The target is single-stranded DNA-binding protein from Eubacteriales.

Target sequence: MNNCVMVGRLTKDIDFKVNGENMTAKFTIAVNRDFKNKNGQYDADFINCTAFGKRAETISKYFTKGQQVCVKGPWRTGSYNAQDGTKRYTNELLVEGFTFIGGQSNGNNSSYGENNVS

Starting binder sequence: GPEEREKAMIRRRMKQLNNQILRIYRRRGLRDDMPQARQIFAKAMRSNDLEELRLAGEMFEMRLALARAQ

The predicted pose of the binder on its target:
Amino acid sequence: MNNCVMVGRLTKDIDFKVNGENMTAKFTIAVNRDFKNKNGQYDADFINCTAFGKRAETISKYFTKGQQVCVKGPWRTGSYNAQDGTKRYTNELLVEGFTFIGGQSNGNNSSYGENNVS
Amino acid sequence: GPEEREKAMIRRRMKQLNNQILRIYRRRGLRDDMPQARQIFAKAMRSNDLEELRLAGEMFEMRLALARAQ
């Protein structure tokens, strides 16, 4: 069984490419860890994701940097030959399901702003 | 025709899904990210591309499942 489900925020706008009939969307989500490191900060895991075809096009139309999304699909390893002839290895989540998250970390009007005094 | 009926069915289902999601969030005292959710929903509802609508429907089905699971 190979099935991952992850919730995170888009780190950049989606890299959408069309090459002939092939459509791909490549993106990375930042998944915050739920504990603080030694410096009192939450580290993030960065998860590379790839979608193909109509799903890639649809995702790219609707979503931009910073949006919180949920992705699901198998963890996929692979390799390709670079232009210099060396073999390169890849790790990514192949997107078979994609949606967006609401109802939680809407911190824009976060409860209490620290910048309320001159 | 059959494609137009399917598009209408997907749009109706998406409205139902959106309402159910909002009710779950309200009952839990959670704030929905309403501006972004409204924008995505509106974009999907304006689509006349059947495959795009099917994928949008899938997104909202998955969103409901996540809302139920917390």
């Amino acid at each position: 069984m190979n099935n991952c489900v992850m919730v995170g925020r888009l780190t950049k706008d989606i890299d959408f490419k069309v090459n002939g009939e092939n459509m791909t969307a490549k993106f990375t989500i930042a998944v915050n860890r739920d504990f603080k490191n030694k410096n009192g900060q939450y580290d993030a895991d960065f998860i590379n994701c790839t979608a193909f075809g109509k799903r890639a096009e649809t995702i790219s139309k609707y979503f931009t940097k910073g949006q919180q999304v949920c992705v699901k699909g198998p963890w996929r390893t692979g390799s390709y030959n670079a232009q210099d002839g060396t073999k390169r290895y890849t790790n990514e989540l192949l997107v078979e399901g994609f949606t967006f998250i609401g109802g939680q970390s809407n911190g824009n009007n976060s409860s209490y702003g620290e910048n309320n005094v001159s | 025709g059959p494609e137009e009926r399917e598009k209408a069915m997907i749009r109706r289902r998406m409205k139902q899904l959106n309402n159910q999601i909002l009710r779950i969030y309200r009952r839990r005292g959670l704030r929905d990210d309403m501006p972004q959710a409204r924008q995505i929903f509106a974009k999907a509802m304006r689509s006349n591309d059947l495959e795009e609508l099917r994928l949008a429907g899938e997104m909202f089905e998955m969103r409901l499942a996540l809302a139920r699971a917390q």

All structures and effects described here come from computational predictions of the interface, and none has been measured.

The first mutant carries E52I in helix 3 of the binder, where Glu52 forms a salt bridge with target Lys61 and both touches and hydrogen-bonds to target Tyr62. Against the starting design, which serves as the baseline, the predicted effect is strongly negative. No reliable binding mode emerges, plausibly because isoleucine can supply neither polar interaction.

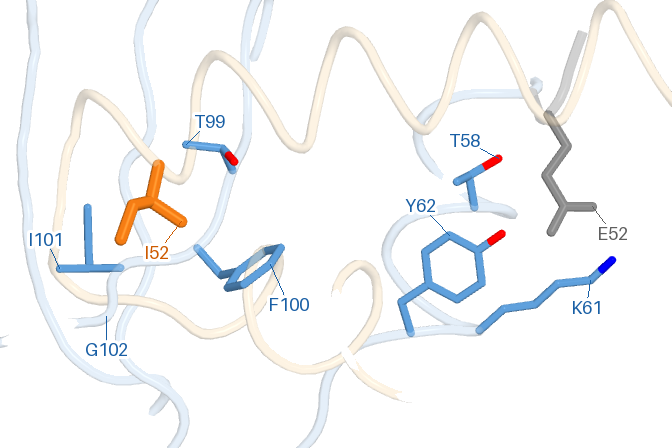
E52I overlaid on the baseline pose, with the old side chain in gray, the new one in orange and target residues, including Lys61 and Tyr62, in blue. In every panel, a dashed line is a polar contact in that particular model; some don't hold up in repeat predictions, and the text doesn't count them.

L55K replaces a helix 3 leucine that rests against Lys54, Arg55 and Thr58 of a target helix. The change has a large negative predicted effect, and the binder can no longer be placed with confidence. A positive charge is probably unwelcome beside two basic target residues.

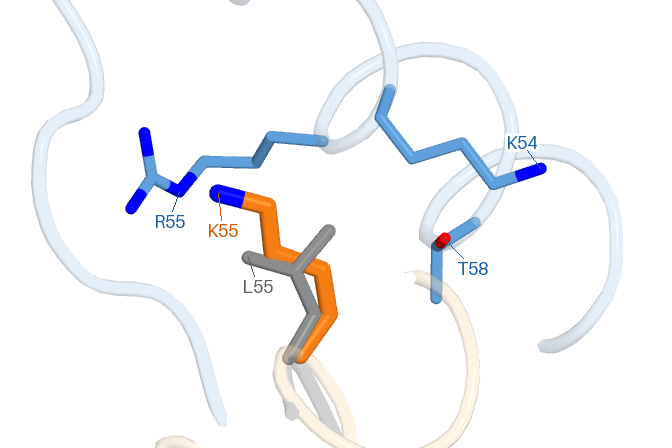
L55K superimposed on the baseline pose beside target Lys54, Arg55 and Thr58.

D32N/M59Y alters Asp32 in helix 2, which hydrogen-bonds to the backbone of target Gly103, and Met59 in helix 3, which lies against target Tyr62, Phe63, Phe98 and Thr99. Together the changes are strongly negative in the prediction, leaving the complex poorly defined. A rigid ring may fit badly where flexible methionine sits, although its effect cannot be separated from that of D32N.

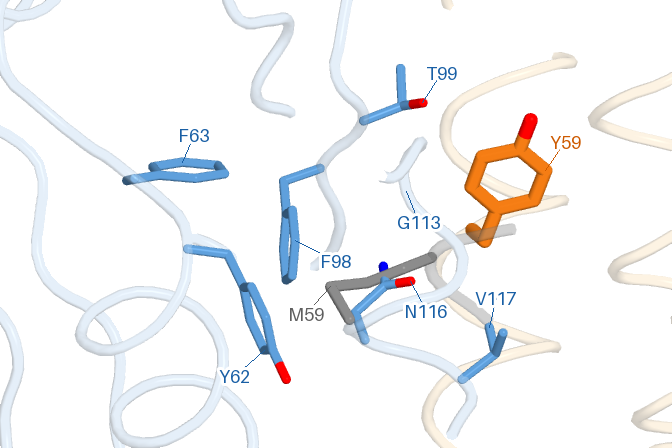
M59Y with target residues including Tyr62, Phe63, Phe98 and Thr99.

In E51G/L55Q, both changes fall in helix 3, where Glu51 touches target Lys54 and Leu55 spans target Lys54, Arg55 and Thr58. The predicted effect is negative. Gly51 has no lasting partner, while Gln55 touches only Thr58, with which it forms a hydrogen bond. The binder moves, bringing its Met34 onto target residues 100–102 but breaking the salt bridge from its Asp49 to target Lys54. Reduced nonpolar packing and glycine's low helix propensity could both contribute.

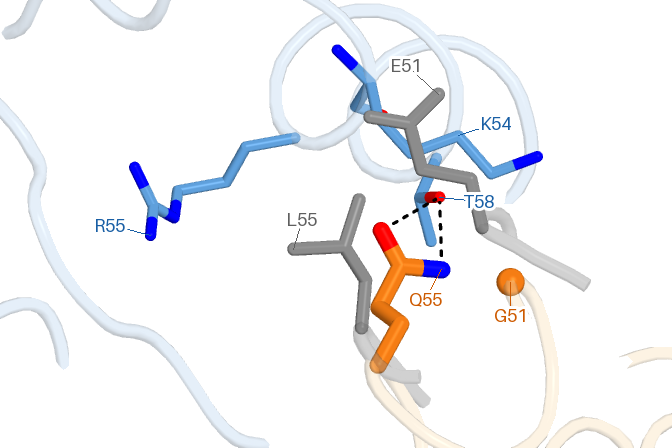
E51G/L55Q beside target Lys54, Arg55 and Thr58.

L55Y puts an aromatic ring in place of the same leucine facing the target helix. Its predicted effect is negative. Tyr55 retains target Lys54 and Thr58 and hydrogen-bonds to the latter, but loses target Arg55, and the displaced binder gives up the hydrogen bond from its Glu52 to target Tyr62. Taken with the lysine and glutamine mutants, this suggests that a compact aliphatic side chain suits the site.

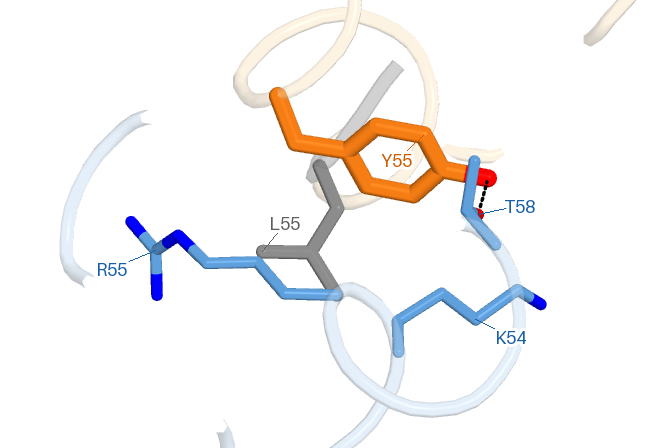
L55Y with target Lys54, Arg55 and Thr58.

M59N introduces a short amide where the binder's methionine contacts target Tyr62, Phe63, Phe98 and Thr99. The prediction shows a negative effect. Asn59 hydrogen-bonds to Thr99 and the Phe98 backbone but no longer packs against the three aromatic residues, and binder Asp49 loses its salt bridge. The added polar interactions seem a poor exchange for hydrophobic burial.

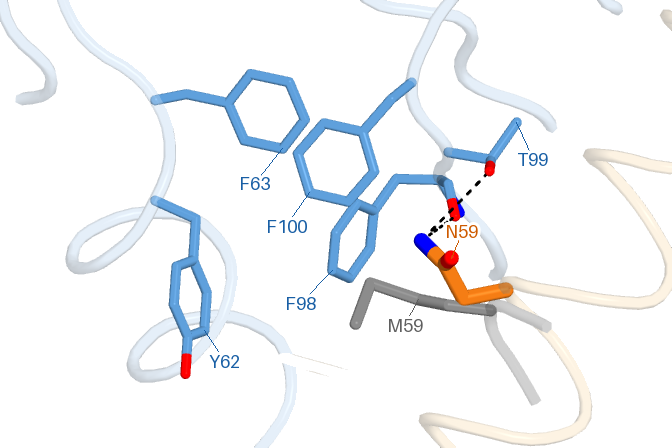
M59N among target Tyr62, Phe63, Phe98, Thr99 and Phe100.

R31E/A42Q changes two helix 2 residues: Arg31, whose backbone hydrogen-bonds to that of target Gly103 and Gln104, and Ala42, which has no persistent target contact. The predicted effect is strongly positive, and this mutant becomes the baseline. Neither new residue holds a steady contact. The binder repositions so that its Met59 reaches target Phe100 and its Arg63 hydrogen-bonds to the Phe100 backbone, while packing against target Phe63 and the salt bridge from binder Glu58 to target Arg55 are lost. The benefit may therefore be indirect, and it cannot be assigned to either change alone.

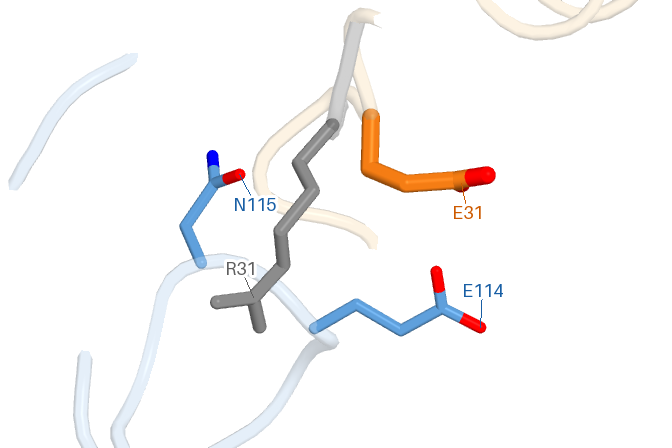
R31E with target Glu114 and Asn115, the previous binder overlaid on the new pose.

I40F/R63Y replaces Ile40 in helix 2, which touches target Phe100, and Arg63 in helix 3, which lies on target Thr99 and Phe100 and hydrogen-bonds to the backbone of Phe100 and Ile101. Relative to the new baseline, the predicted effect is negative. Binder Phe40 contacts target Tyr62 and Phe100, and binder Tyr63 contacts Phe100 and Gly102. The arginine's hydrogen bonds disappear in the altered pose, as does one from binder Lys43 to target Lys61, and these losses may outweigh the aromatic packing.

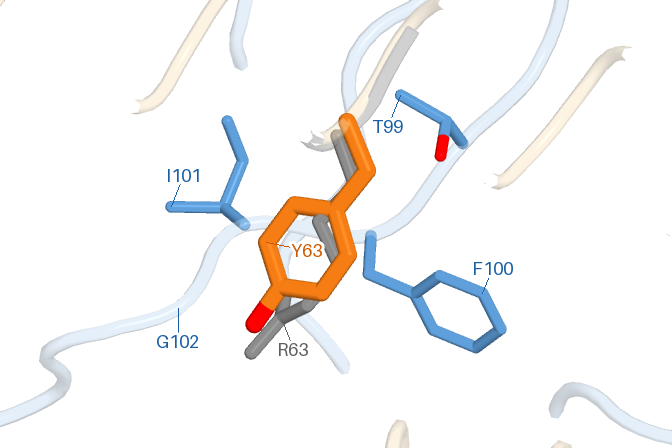
R63Y alongside target Thr99, Phe100, Ile101 and Gly102.

I40M/K43Y pairs two changes in helix 2, where Ile40 meets target Phe100 and Lys43 touches target Tyr62 while hydrogen-bonding to the backbone of target Lys61. The predicted effect is about neutral, so the baseline stays. With the binder reseated, Met40 reaches target Tyr62, Phe63 and Phe100, and Tyr43 rests on Lys61 and Tyr62 without the hydrogen bond. Broader packing perhaps just offsets that loss.

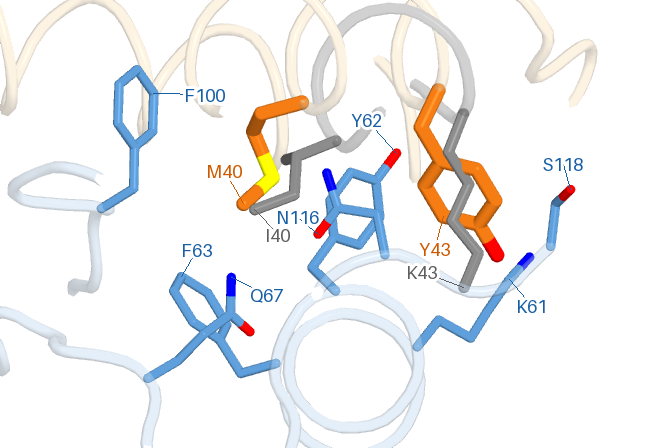
I40M/K43Y with target residues including Lys61, Tyr62, Phe63 and Phe100.

Q36E adds a charge at a helix 2 position that only grazes target Thr64, Gln67 and Gln104. Essentially no effect is predicted. Glu36 keeps a marginal contact with Thr64, and the side chain is probably too peripheral in this pose for its charge to matter.

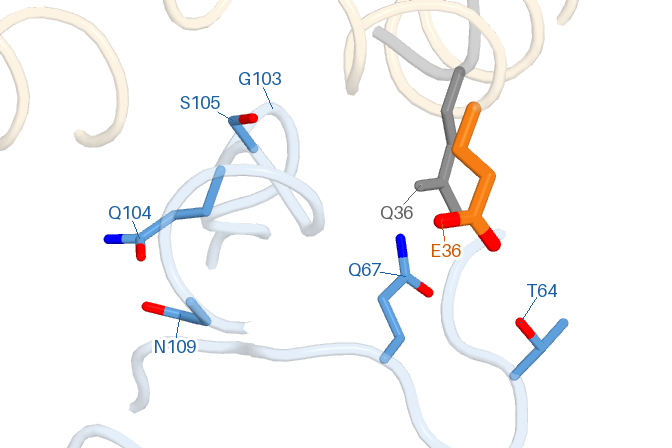
Q36E with target residues including Thr64, Gln67 and Gln104.

D32W places a bulky ring at Asp32 in helix 2, which has no stable target partner in the current baseline. The change is predicted to be neutral and is not retained. Trp32 settles against target Gly103, and the binder shifts, gaining contacts with target Phe63, Phe100 and Ile101 while losing one with Gly97. The contacts do not explain why this brings no benefit.

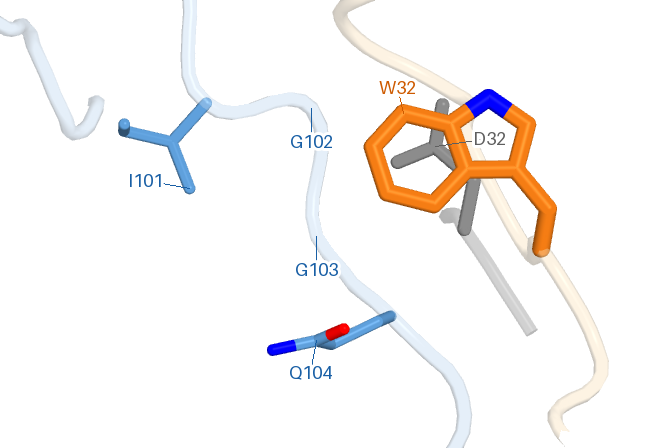
D32W near target Ile101, Gly102, Gly103 and Gln104, with the previous binder laid over the new pose.

E52D shortens the helix 3 acid that pairs with target Lys61 and hydrogen-bonds to target Tyr62. The prediction is effectively unchanged, and glutamate stays in the baseline. Asp52 preserves both interactions and adds a hydrogen bond to target Thr58. Given the isoleucine result, the carboxylate appears to matter more than side-chain length.

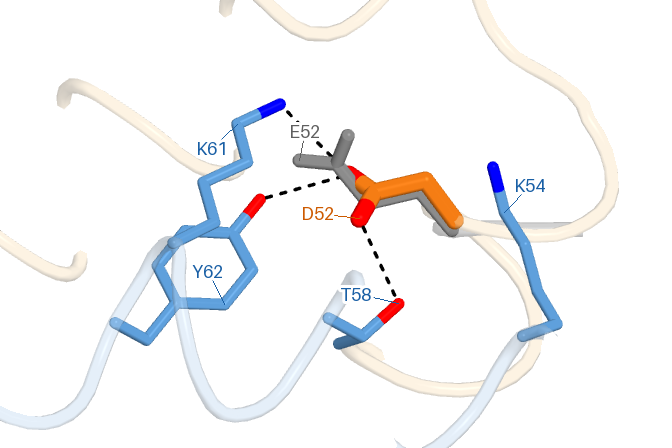
E52D with target Lys54, Thr58, Lys61 and Tyr62.

I40N/M59W changes binder Ile40, which sits on target Phe100, and binder Met59, which now contacts target Tyr62, Phe98, Thr99 and Phe100. A strongly negative effect is predicted. In the rearranged complex, Asn40 touches Tyr62 instead, while Trp59 meets target Tyr62, Phe63 and Phe98 but lacks the hydrogen bond that the Met59 backbone makes to Thr99. Both positions lose Phe100, a likely cost, though neither change is tested alone.

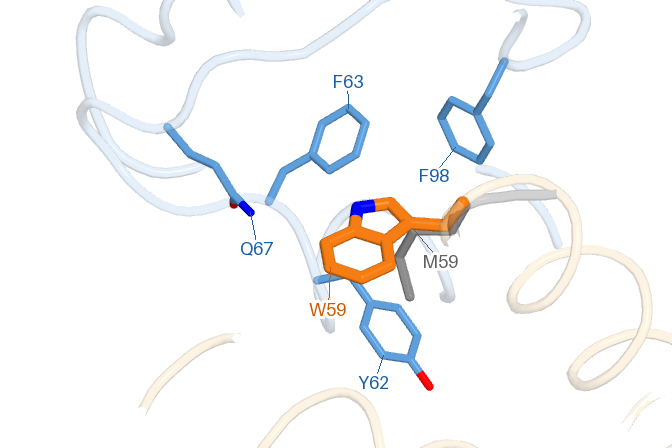
M59W with target Tyr62, Phe63, Gln67 and Phe98, the previous binder superimposed on the new pose.

M59T substitutes a small, branched residue for the methionine lying across target Tyr62, Phe98, Thr99 and Phe100. The predicted effect is large and negative, with no dependable pose from which to read contacts. Threonine is probably too short and polar to fill the site. Since mutants with larger rings here also fare badly, the site may need length, flexibility and hydrophobicity together.

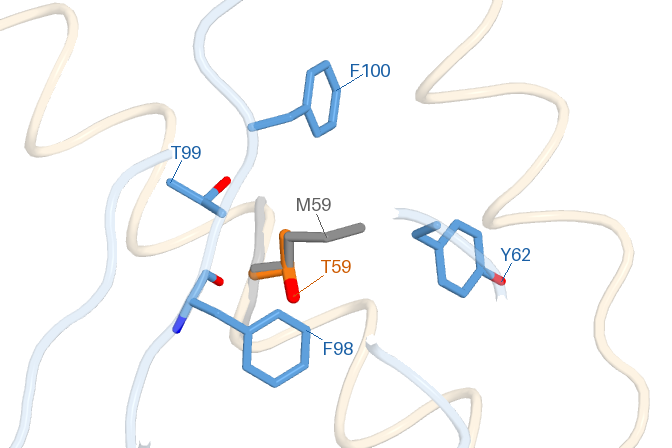
M59T overlaid on the baseline pose with target Tyr62, Phe98, Thr99 and Phe100.

D33M replaces a helix 2 aspartate that makes only glancing contact with target Gly103, Gln104, Ser110 and Tyr112. The predicted effect is positive, and the change joins R31E/A42Q in the baseline. Met33 itself merely brushes target Ile101 and Gly102. The binder adjusts, however, so that its Gln36 hydrogen-bonds to the Gly102 backbone, its Ala37 meets target Phe100 and its Arg63 packs against Ile101. Replacing the charge may let these residues settle closer to the target strand.

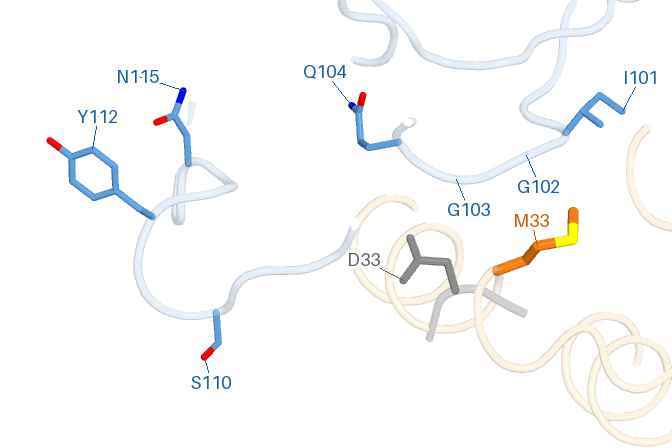
D33M with target residues including Ile101, Gly102, Gly103 and Gln104.

E51D trims the helix 3 glutamate that leans on target Lys54. No appreciable effect is predicted, and the baseline is kept. Asp51 makes the same contact, suggesting that either acid serves beside this lysine.

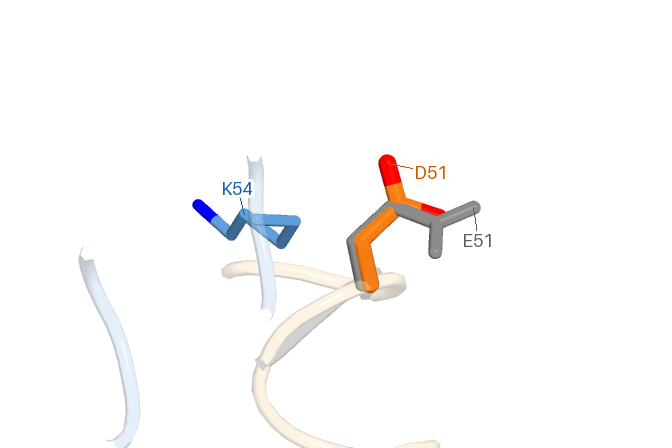
E51D next to target Lys54.

E52Q removes the charge from binder Glu52, the salt-bridge partner of target Lys61 and hydrogen-bond partner of target Tyr62. Here the predicted effect is negative. Gln52 touches target Lys54 and hydrogen-bonds to target Glu57 and Lys61, but the salt bridge and the Tyr62 contacts are gone. With aspartate tolerated and isoleucine strongly disfavored, negative charge is the likely requirement.

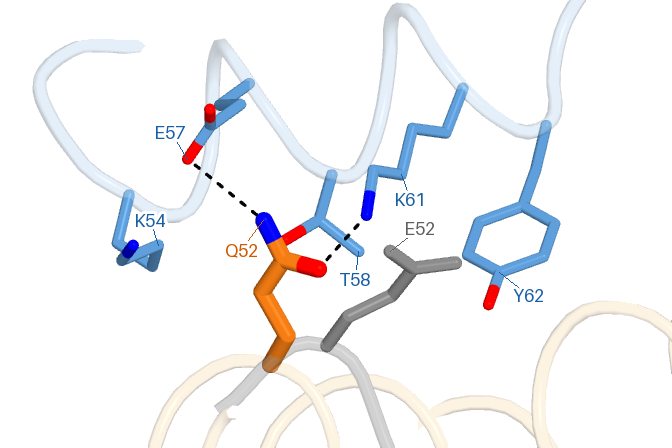
E52Q among target Lys54, Glu57, Thr58, Lys61 and Tyr62.

The best design overall is R31E/D33M/A42Q. Its interface is modelled with confidence, and the combined predicted effect relative to the starting design is strongly positive.

Final binder sequence: GPEEREKAMIRRRMKQLNNQILRIYRRRGLEDMMPQARQIFQKAMRSNDLEELRLAGEMFEMRLALARAQ

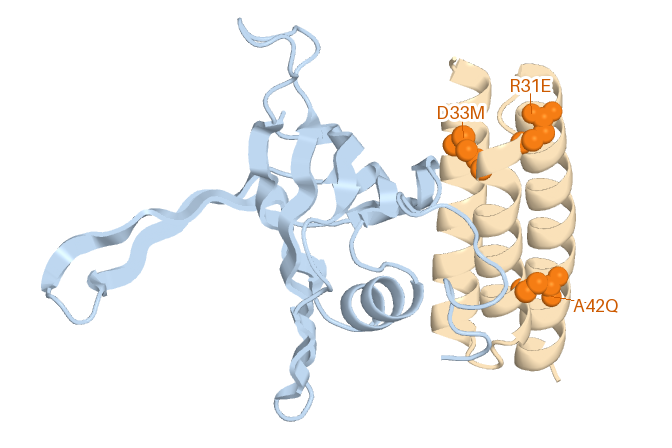
The final complex, with the target in pale blue, the binder in pale orange and side chains that differ from the start as orange spheres.

The predictions favor a binder that covers the target's aromatic patch of Tyr62, Phe63, Phe98 and Phe100 with nonpolar side chains. Flexible Met59 is central on the binder, flanked by Ala37, Ile40, Ala44 and Phe60, while Met62 and Leu66 extend the packing to target Cys70. Against the target helix, the preferred binder residues are leucine at 55 and an acid at 52 that engages both Lys61 and Tyr62, with either acid accepted at 51. Binder Lys43 and Arg63 add hydrogen bonds to the target backbone, although tyrosine at 43 is tolerated alongside methionine at 40.

Predicted gains come from helix 2 changes at the margin of the interface, Glu31 with Gln42 and then Met33, which appear to act by reseating the binder along target residues 100–102. The predictions argue against removing the charge at binder position 52, placing a basic, polar or aromatic residue at 55, or putting a short polar residue at 59. Aromatic rings at 59 and 63 also look unfavorable, though that evidence comes only from paired changes.